Replacements in a nanobody against an exonuclease domain-containing protein

The target was an exonuclease domain-containing protein from Alphaproteobacteria, or possibly one domain of it: MICDLETTGTPRVNFAEEQKRKVMTLFLDAWDEACAQGIPSELLSEVCLYLALTDLVEDHGEDDVADIIETLPYRIRTGEFTMEEERH

The starting nanobody, numbered sequentially along its chain, was: QVQLQESGGGLVQPGGSLRLSCAASGFTFSLYRMYWVRQAPGEGREWVSVISESGRNIYYADSVKGRFTIARDNVKNTLYLLMDSLKSDDTAVYYCAALAWDPSVDKLYKHWGQGTQVTVSS

Structure prediction before any mutation:
């Protein structure tokens, strides 16, 4: 998967946040549609991870991506990806 | 301060109807994707329906499609589930849930309500 990015000197803060919100909306729509079709969320997670890694390796190479991945165990165990849940 | 409060549950006969409401406060409701999820006795939580932030995208589990209708009112900060043609298999505690990503802190937020009991019995 290849995305063309052509922006240079772009205002970084508000534009980046707006683009992140757009991307999240697109992914959640696809996620919810797959769930409606009965697709297990584990398969969605697997495919998303594969696509993200493949794209990163194409852009940065295997060694650089592996170095980034080495930071993940600690970040996971310290709760960076743990959602804030409140249930009563 | 975040609160989701369901109401409208109760005892109903098969074939009957109920309207559930979920009143939201303490967050910007219009930025949240909203869900109905149910839990039958002794079982895990089961996804029922979702409505997008604007209300444009709506999805249902196959088991409720054609019988249930999800809606939201972004002015009143309220989520609804209209349930028709109820069956005994619909007996469960129904929860509303809210999901949003806050890119300013790179966090996904998920809020749950307290639940309202729906019992379908002859």
């Amino acid at each position: 998967m290849i995305c063309d990015l052509e922006t240079t000197g772009t205002p970084r803060v508000n534009f980046a946040e707006e683009q992140k919100r757009k991307v999240m909306t697109l992914f959640l729509d696809a996620w919810d549609e797959a769930c409606a079709q009965g697709i297990p969320s584990e398969l969605l997670s697997e495919v998303c991870l594969y696509l993200a890694l493949t794209d990163l390796v194409e852009d940065h190479g295997e060694d650089d991506v592996a170095d980034i991945i080495e930071t993940l165990p600690y970040r996971i165990r310290t709760g960076e990806f743990t959602m804030e849940e409140e249930r009563h | 301060q975040v609160q989701l409060q369901e109401s409208g549950g109760g005892l109903v006969q098969p074939g009957g109807s109920l309207r559930l409401s979920c009143a939201a406060s303490g967050f910007t409701f219009s930025l949240y994707r909203m869900y109905w999820v149910r839990q039958a006795p002794g079982e895990g939580r089961e996804w029922v329906s979702v409505i997008s932030e604007s209300g444009r995208n709506i999805y249902y589990a196959d088991s409720v499609k054609g019988r249930f209708t999800i809606a939201r009112d972004n002015v009143k900060n309220t989520l609804y589930l209209l349930m028709d043609s109820l069956k005994s298999d619909d007996t469960a505690v129904y929860y509303c849930a809210a999901l949003a990503w806050d890119p300013s802190v790179d966090k996904l937020y998920k809020h749950w309500g307290q639940g309202t009991q729906v019992t379908v019995s002859s």

All structures and binding effects described here, however plausible, were computed rather than measured.

Round 1. The first replacements were R33G in the nanobody's CDR1 loop and Y59K in CDR2. Neither original residue had assignable contacts, because the starting design could not be placed reliably on the target. The pair was predicted to be damaging and was dropped. The variant's placement was also uncertain, so no contact explained the result.

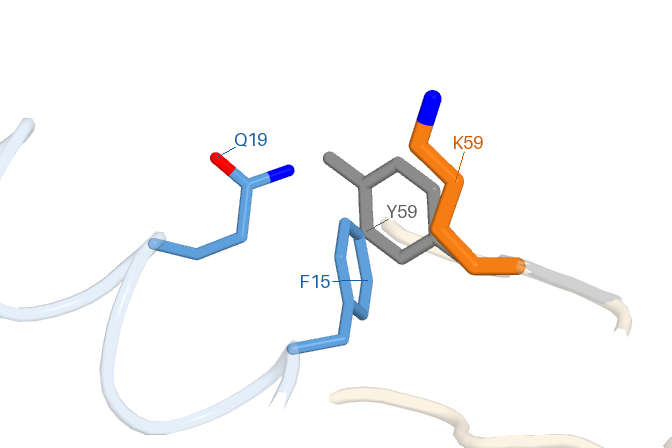
Y59K near target F15 and Q19, with the old binder laid onto the new pose; the old side chain is gray, the new one orange and target residues blue. Dashes in these pictures mark polar contacts in a single prediction; the description keeps to bonds found in a majority of the models.

Round 2. W101Y exchanged a CDR3 tryptophan, whose partners were likewise unknown, for a smaller aromatic residue. The modelled interaction got stronger, and this became the running best. The nanobody now had a defined position, with Y101 resting against target K20 and M24. Tyrosine probably fitted those long, flexible side chains better than the bulkier indole did.

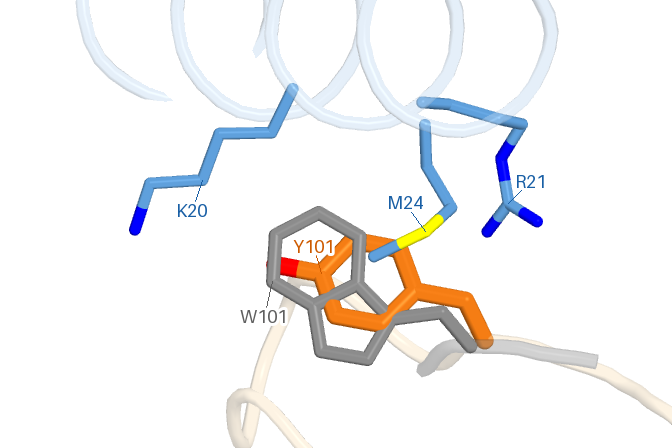
W101Y with target K20, R21 and M24.

Round 3. R33I was combined with L108Y in CDR3. In the running best, R33 lay against target L28 and formed salt bridges with D29 and D32, while L108 touched target M83. The combination was predicted to be severely damaging and was discarded. No dependable binding geometry remained. Losing the charge pairing was a likely cause, though the larger residue at 108 may have contributed.

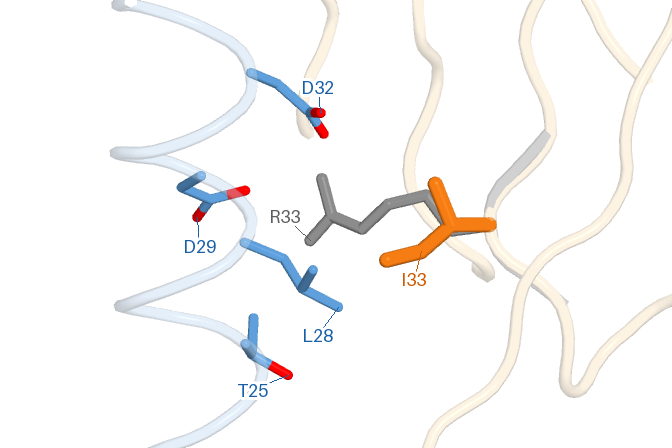
R33I overlaid on the earlier pose, with target T25, L28, D29 and D32.

Round 4. R33N alone put a short, neutral amide in place of the arginine that reached target L28, D29 and D32. The modelled interaction weakened, so arginine stayed. This variant could not be positioned with confidence, suggesting that polarity was not enough and that the aspartates called for length and positive charge.

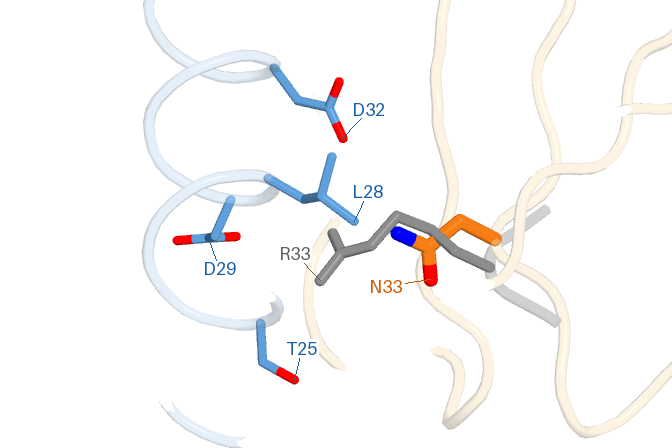
R33N with target T25, L28, D29 and D32.

Round 5. V50M and Y59F were made together in CDR2, where V50 touched target D32 and Y59 touched target D29. They were predicted to be advantageous, and both entered the running best. M50 still met D32, F59 spread across D29, D32 and E33, and binder D62 gained a backbone-to-backbone hydrogen bond with target A36. The pair may have seated the nanobody more closely on this helix, but neither replacement could be credited separately.

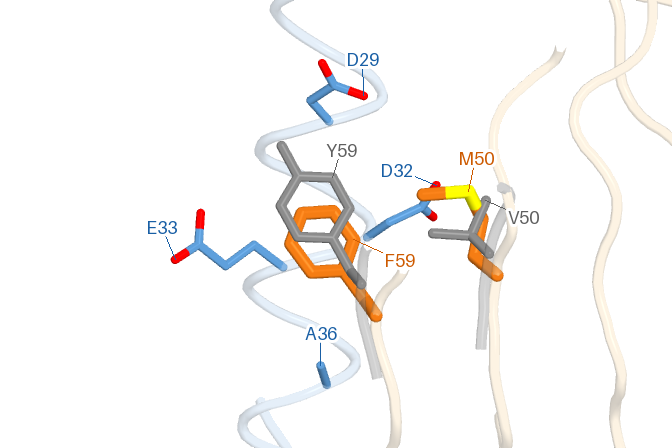
Y59F and V50M with target D29, D32, E33 and A36.

Round 6. D106Y replaced a CDR3 aspartate that formed a salt bridge with target K20. The result was a weaker modelled interaction, and D106 was retained. The tyrosine lay against K20 and hydrogen-bonded to it, and binder W112 picked up target R87. These contacts apparently did not make up for the lost negative charge beside the lysine.

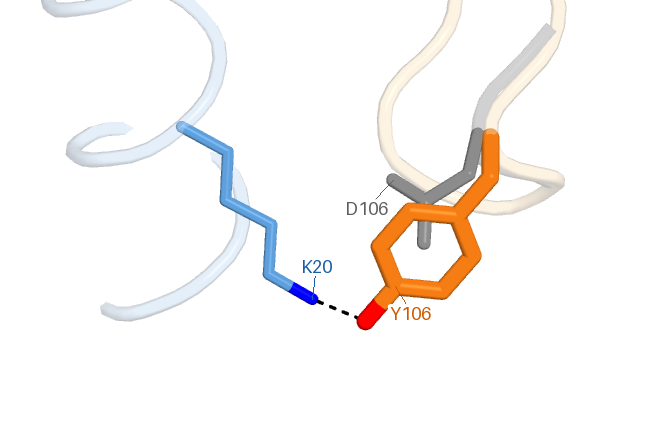
D106Y with target K20.

Round 7. S104N and K110D both fell in CDR3, where S104 only grazed target E17 and K110 rested on target M83. Predicted to be damaging, they were set aside. The new residues kept the same partners, so the contacts offered no explanation. One possibility was repulsion between D110 and the target's acidic stretch of E84, E85 and E86.

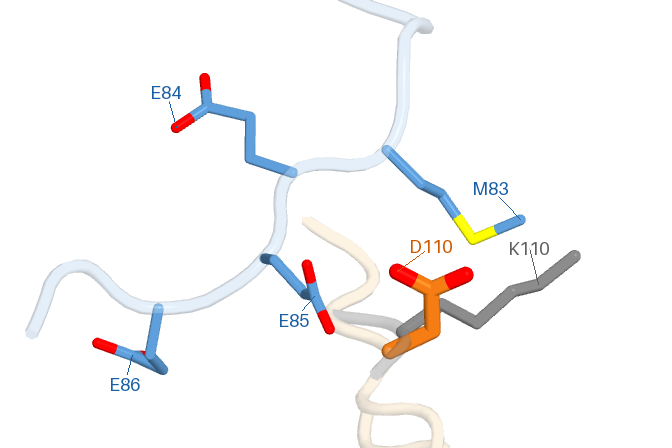
K110D with target M83, E84, E85 and E86.

Round 8. S54D and N57S changed CDR2, in which S54 had no lasting target contact and N57 hydrogen-bonded to target D29. The modelled interaction grew stronger, and both were carried forward. S57 kept the hydrogen bond and D54 found no steady partner, leaving the gain unexplained. The shorter serine might have made that bond more comfortably, but it was not tested alone.

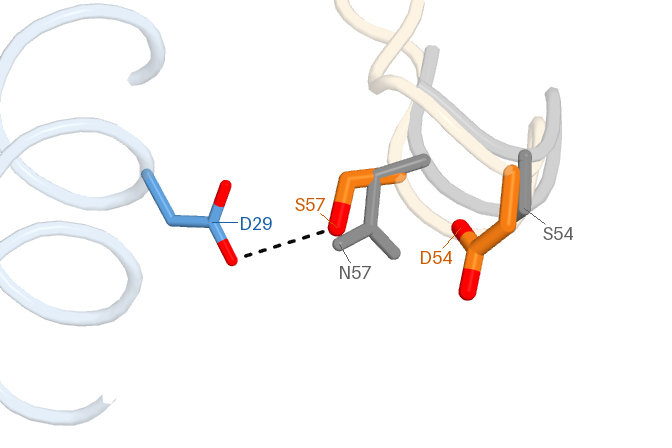
N57S and S54D with target D29.

Round 9. M50V and F59Y restored the starting residues where M50 touched target D32 and F59 covered target D29, D32 and E33. The reversal was predicted to be damaging, and the running best stood. V50 still reached D32, but Y59 met only E33. Binder W47 also lost its contact with D32, and binder D62 its backbone bond to target A36. This supported the idea that M50 and F59 together helped seat the neighboring framework.

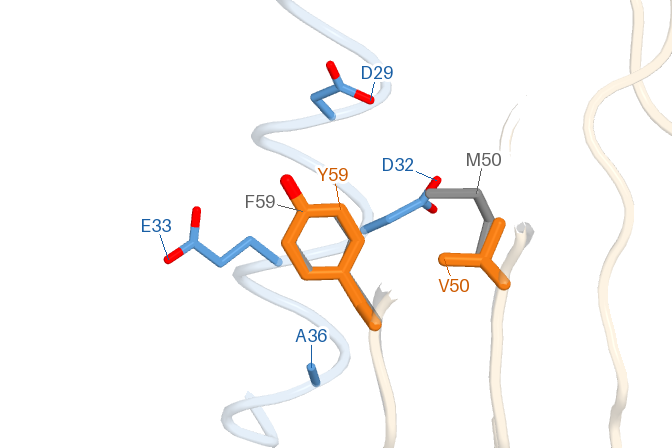
F59Y and M50V with target D29, D32, E33 and A36.

Round 10. R33Y and Y101R removed the arginine facing target L28, D29 and D32 and the tyrosine lying on target K20 and M24. The modelled interaction became much weaker, and neither was kept. The nanobody no longer had a credible placement. Plausibly, the swap took positive charge away from an acidic patch and put it beside a lysine.

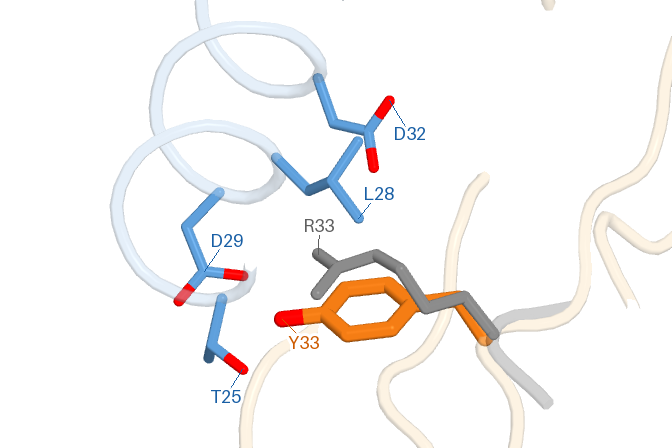
R33Y overlaid on the earlier pose, with target T25, L28, D29 and D32.

Round 11. E53D shortened an acidic CDR2 side chain that had no persistent contact with the target. It was predicted to be tolerated, with no clear gain, so E53 remained. D53 also lacked a steady partner. Binder R33 gained a hydrogen bond to the backbone of target L28 and packing against D29, but these brought no evident benefit.

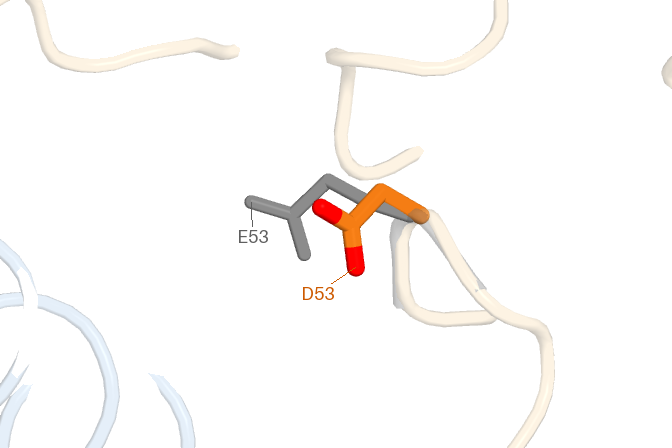
E53D, with no target residue close enough to be drawn.

Round 12. F59N in CDR2 came with H111T in CDR3. F59 had covered target D29, D32 and E33, and H111 had touched target E85. Together they weakened the modelled interaction and were dropped. N59 touched only target A36, and T111 made no stable contact. The hydrogen bonds from binder S57 to target D29 and from binder D62 to target A36 disappeared. Either smaller side chain could have cost useful packing.

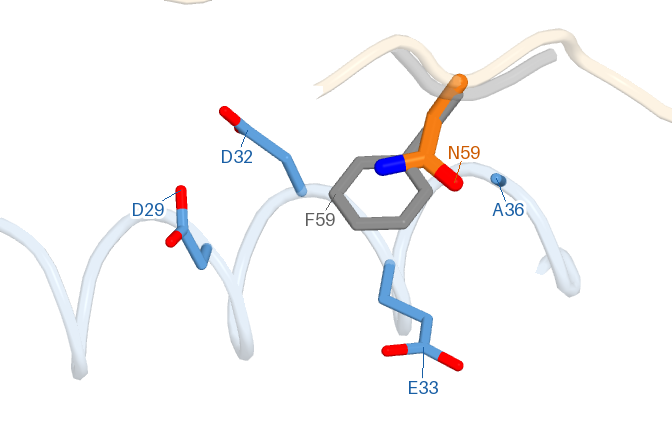
F59N with target D29, D32, E33 and A36.

Round 13. R56S removed a CDR2 arginine that had no regular partner on the target. The modelled interaction was essentially unchanged, and the running best kept R56. Serine made no steady contact either, which probably explained why size and charge mattered so little here.

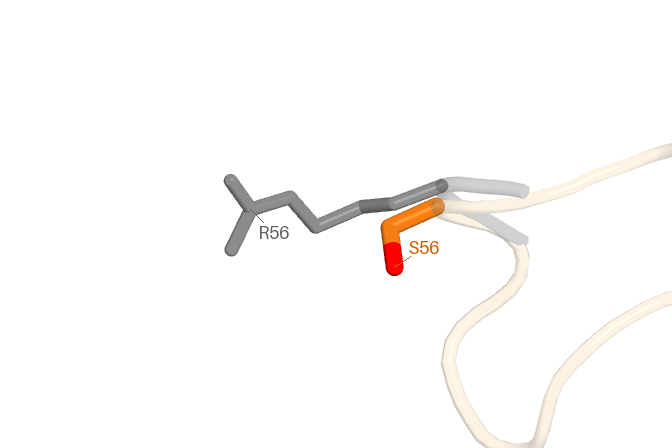
R56S, with no target residue near enough to show.

Round 14. R33W put a large aromatic group where arginine had met target L28, D29 and D32, while Y101V shrank the residue against target K20 and M24. This pair was predicted to be highly damaging and was rejected. No trustworthy arrangement of the complex emerged. Tryptophan could not supply salt bridges, and valine was probably too short to stand in for the ring, though their effects could not be separated.

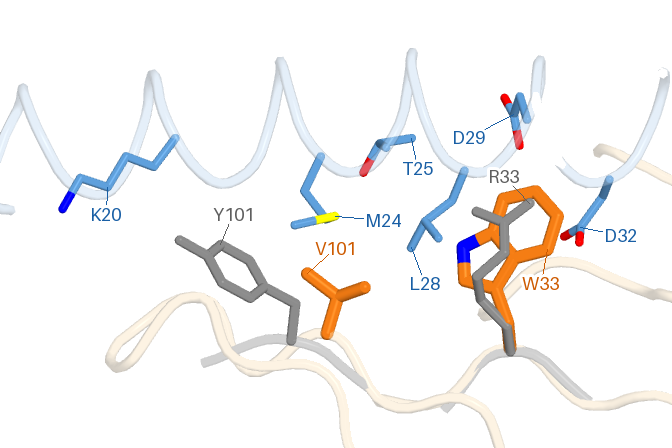
R33W and Y101V overlaid on the earlier pose, with target K20, M24, T25, L28, D29 and D32.

Round 15. R33L replaced the same salt-bridging arginine, and S104R enlarged the serine that brushed target E17. The modelled interaction got far weaker, leaving the running best as it was. The nanobody's position became uncertain. Leucine might have suited target L28, but it offered the aspartates no charge, and an arginine added in CDR3 evidently did not compensate.

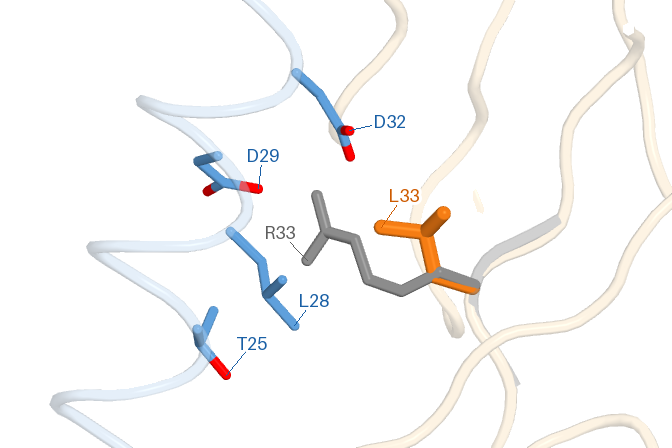
R33L overlaid on the earlier pose, with target T25, L28, D29 and D32.

Round 16. P103T altered a CDR3 proline nestled against target E17, K20 and R21. The replacement was predicted to be damaging and was not adopted. Threonine touched R21 and hydrogen-bonded to it but lost E17 and K20, while binder V2 gained contact with target E86. Proline's broader packing, and perhaps its stiffening of the loop, seemed worth more than the new hydrogen bond.

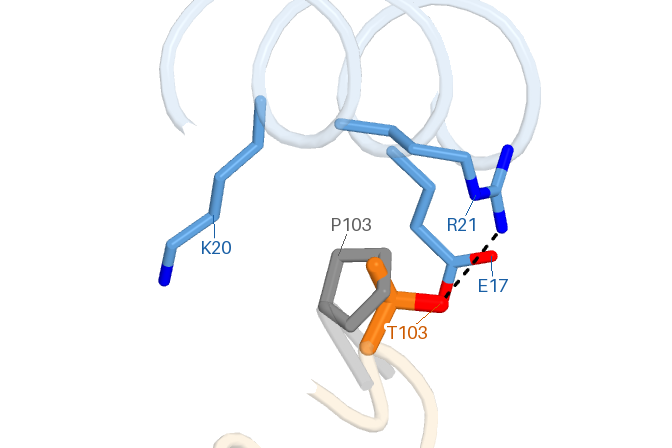
P103T with target E17, K20 and R21.

The best design overall came from round 8 and carried V50M, S54D, N57S, Y59F and W101Y: QVQLQESGGGLVQPGGSLRLSCAASGFTFSLYRMYWVRQAPGEGREWVSMISEDGRSIFYADSVKGRFTIARDNVKNTLYLLMDSLKSDDTAVYYCAALAYDPSVDKLYKHWGQGTQVTVSS

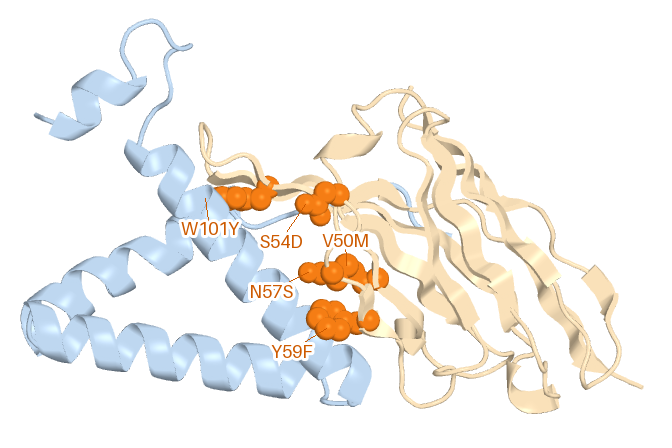
The final complex, with the target pale blue, the binder pale orange and side chains that differ from the start as orange spheres.

Its modelled interaction was far stronger than that of the starting nanobody, although the interface was predicted with only moderate confidence.

At the target's acidic helical patch of D29, D32 and E33, the predictions favored a long, positive side chain at binder position 33. Around this arginine they favored M50 with F59 for packing, and the hydrogen-bonding S57, which arrived with D54. Binder Y35, W47, D62 and L99 also contacted this helix but were never varied.

Around target E17, K20, R21 and M24, the predictions favored tyrosine at binder position 101, proline at 103 and a negative charge at 106. Binder L108, K110, H111, W112 and Q114 lined the target's tail from M83 to H88, where individual preferences were less certain because none was changed alone. Positions 53 and 56 tolerated the replacements tried.

The predictions argued most consistently against replacing R33, since every variant lacking it fared worse. They also disfavored trading the D106 salt bridge or the P103 packing for a new hydrogen bond and, more tentatively, placing an acidic residue beside the target's acidic tail.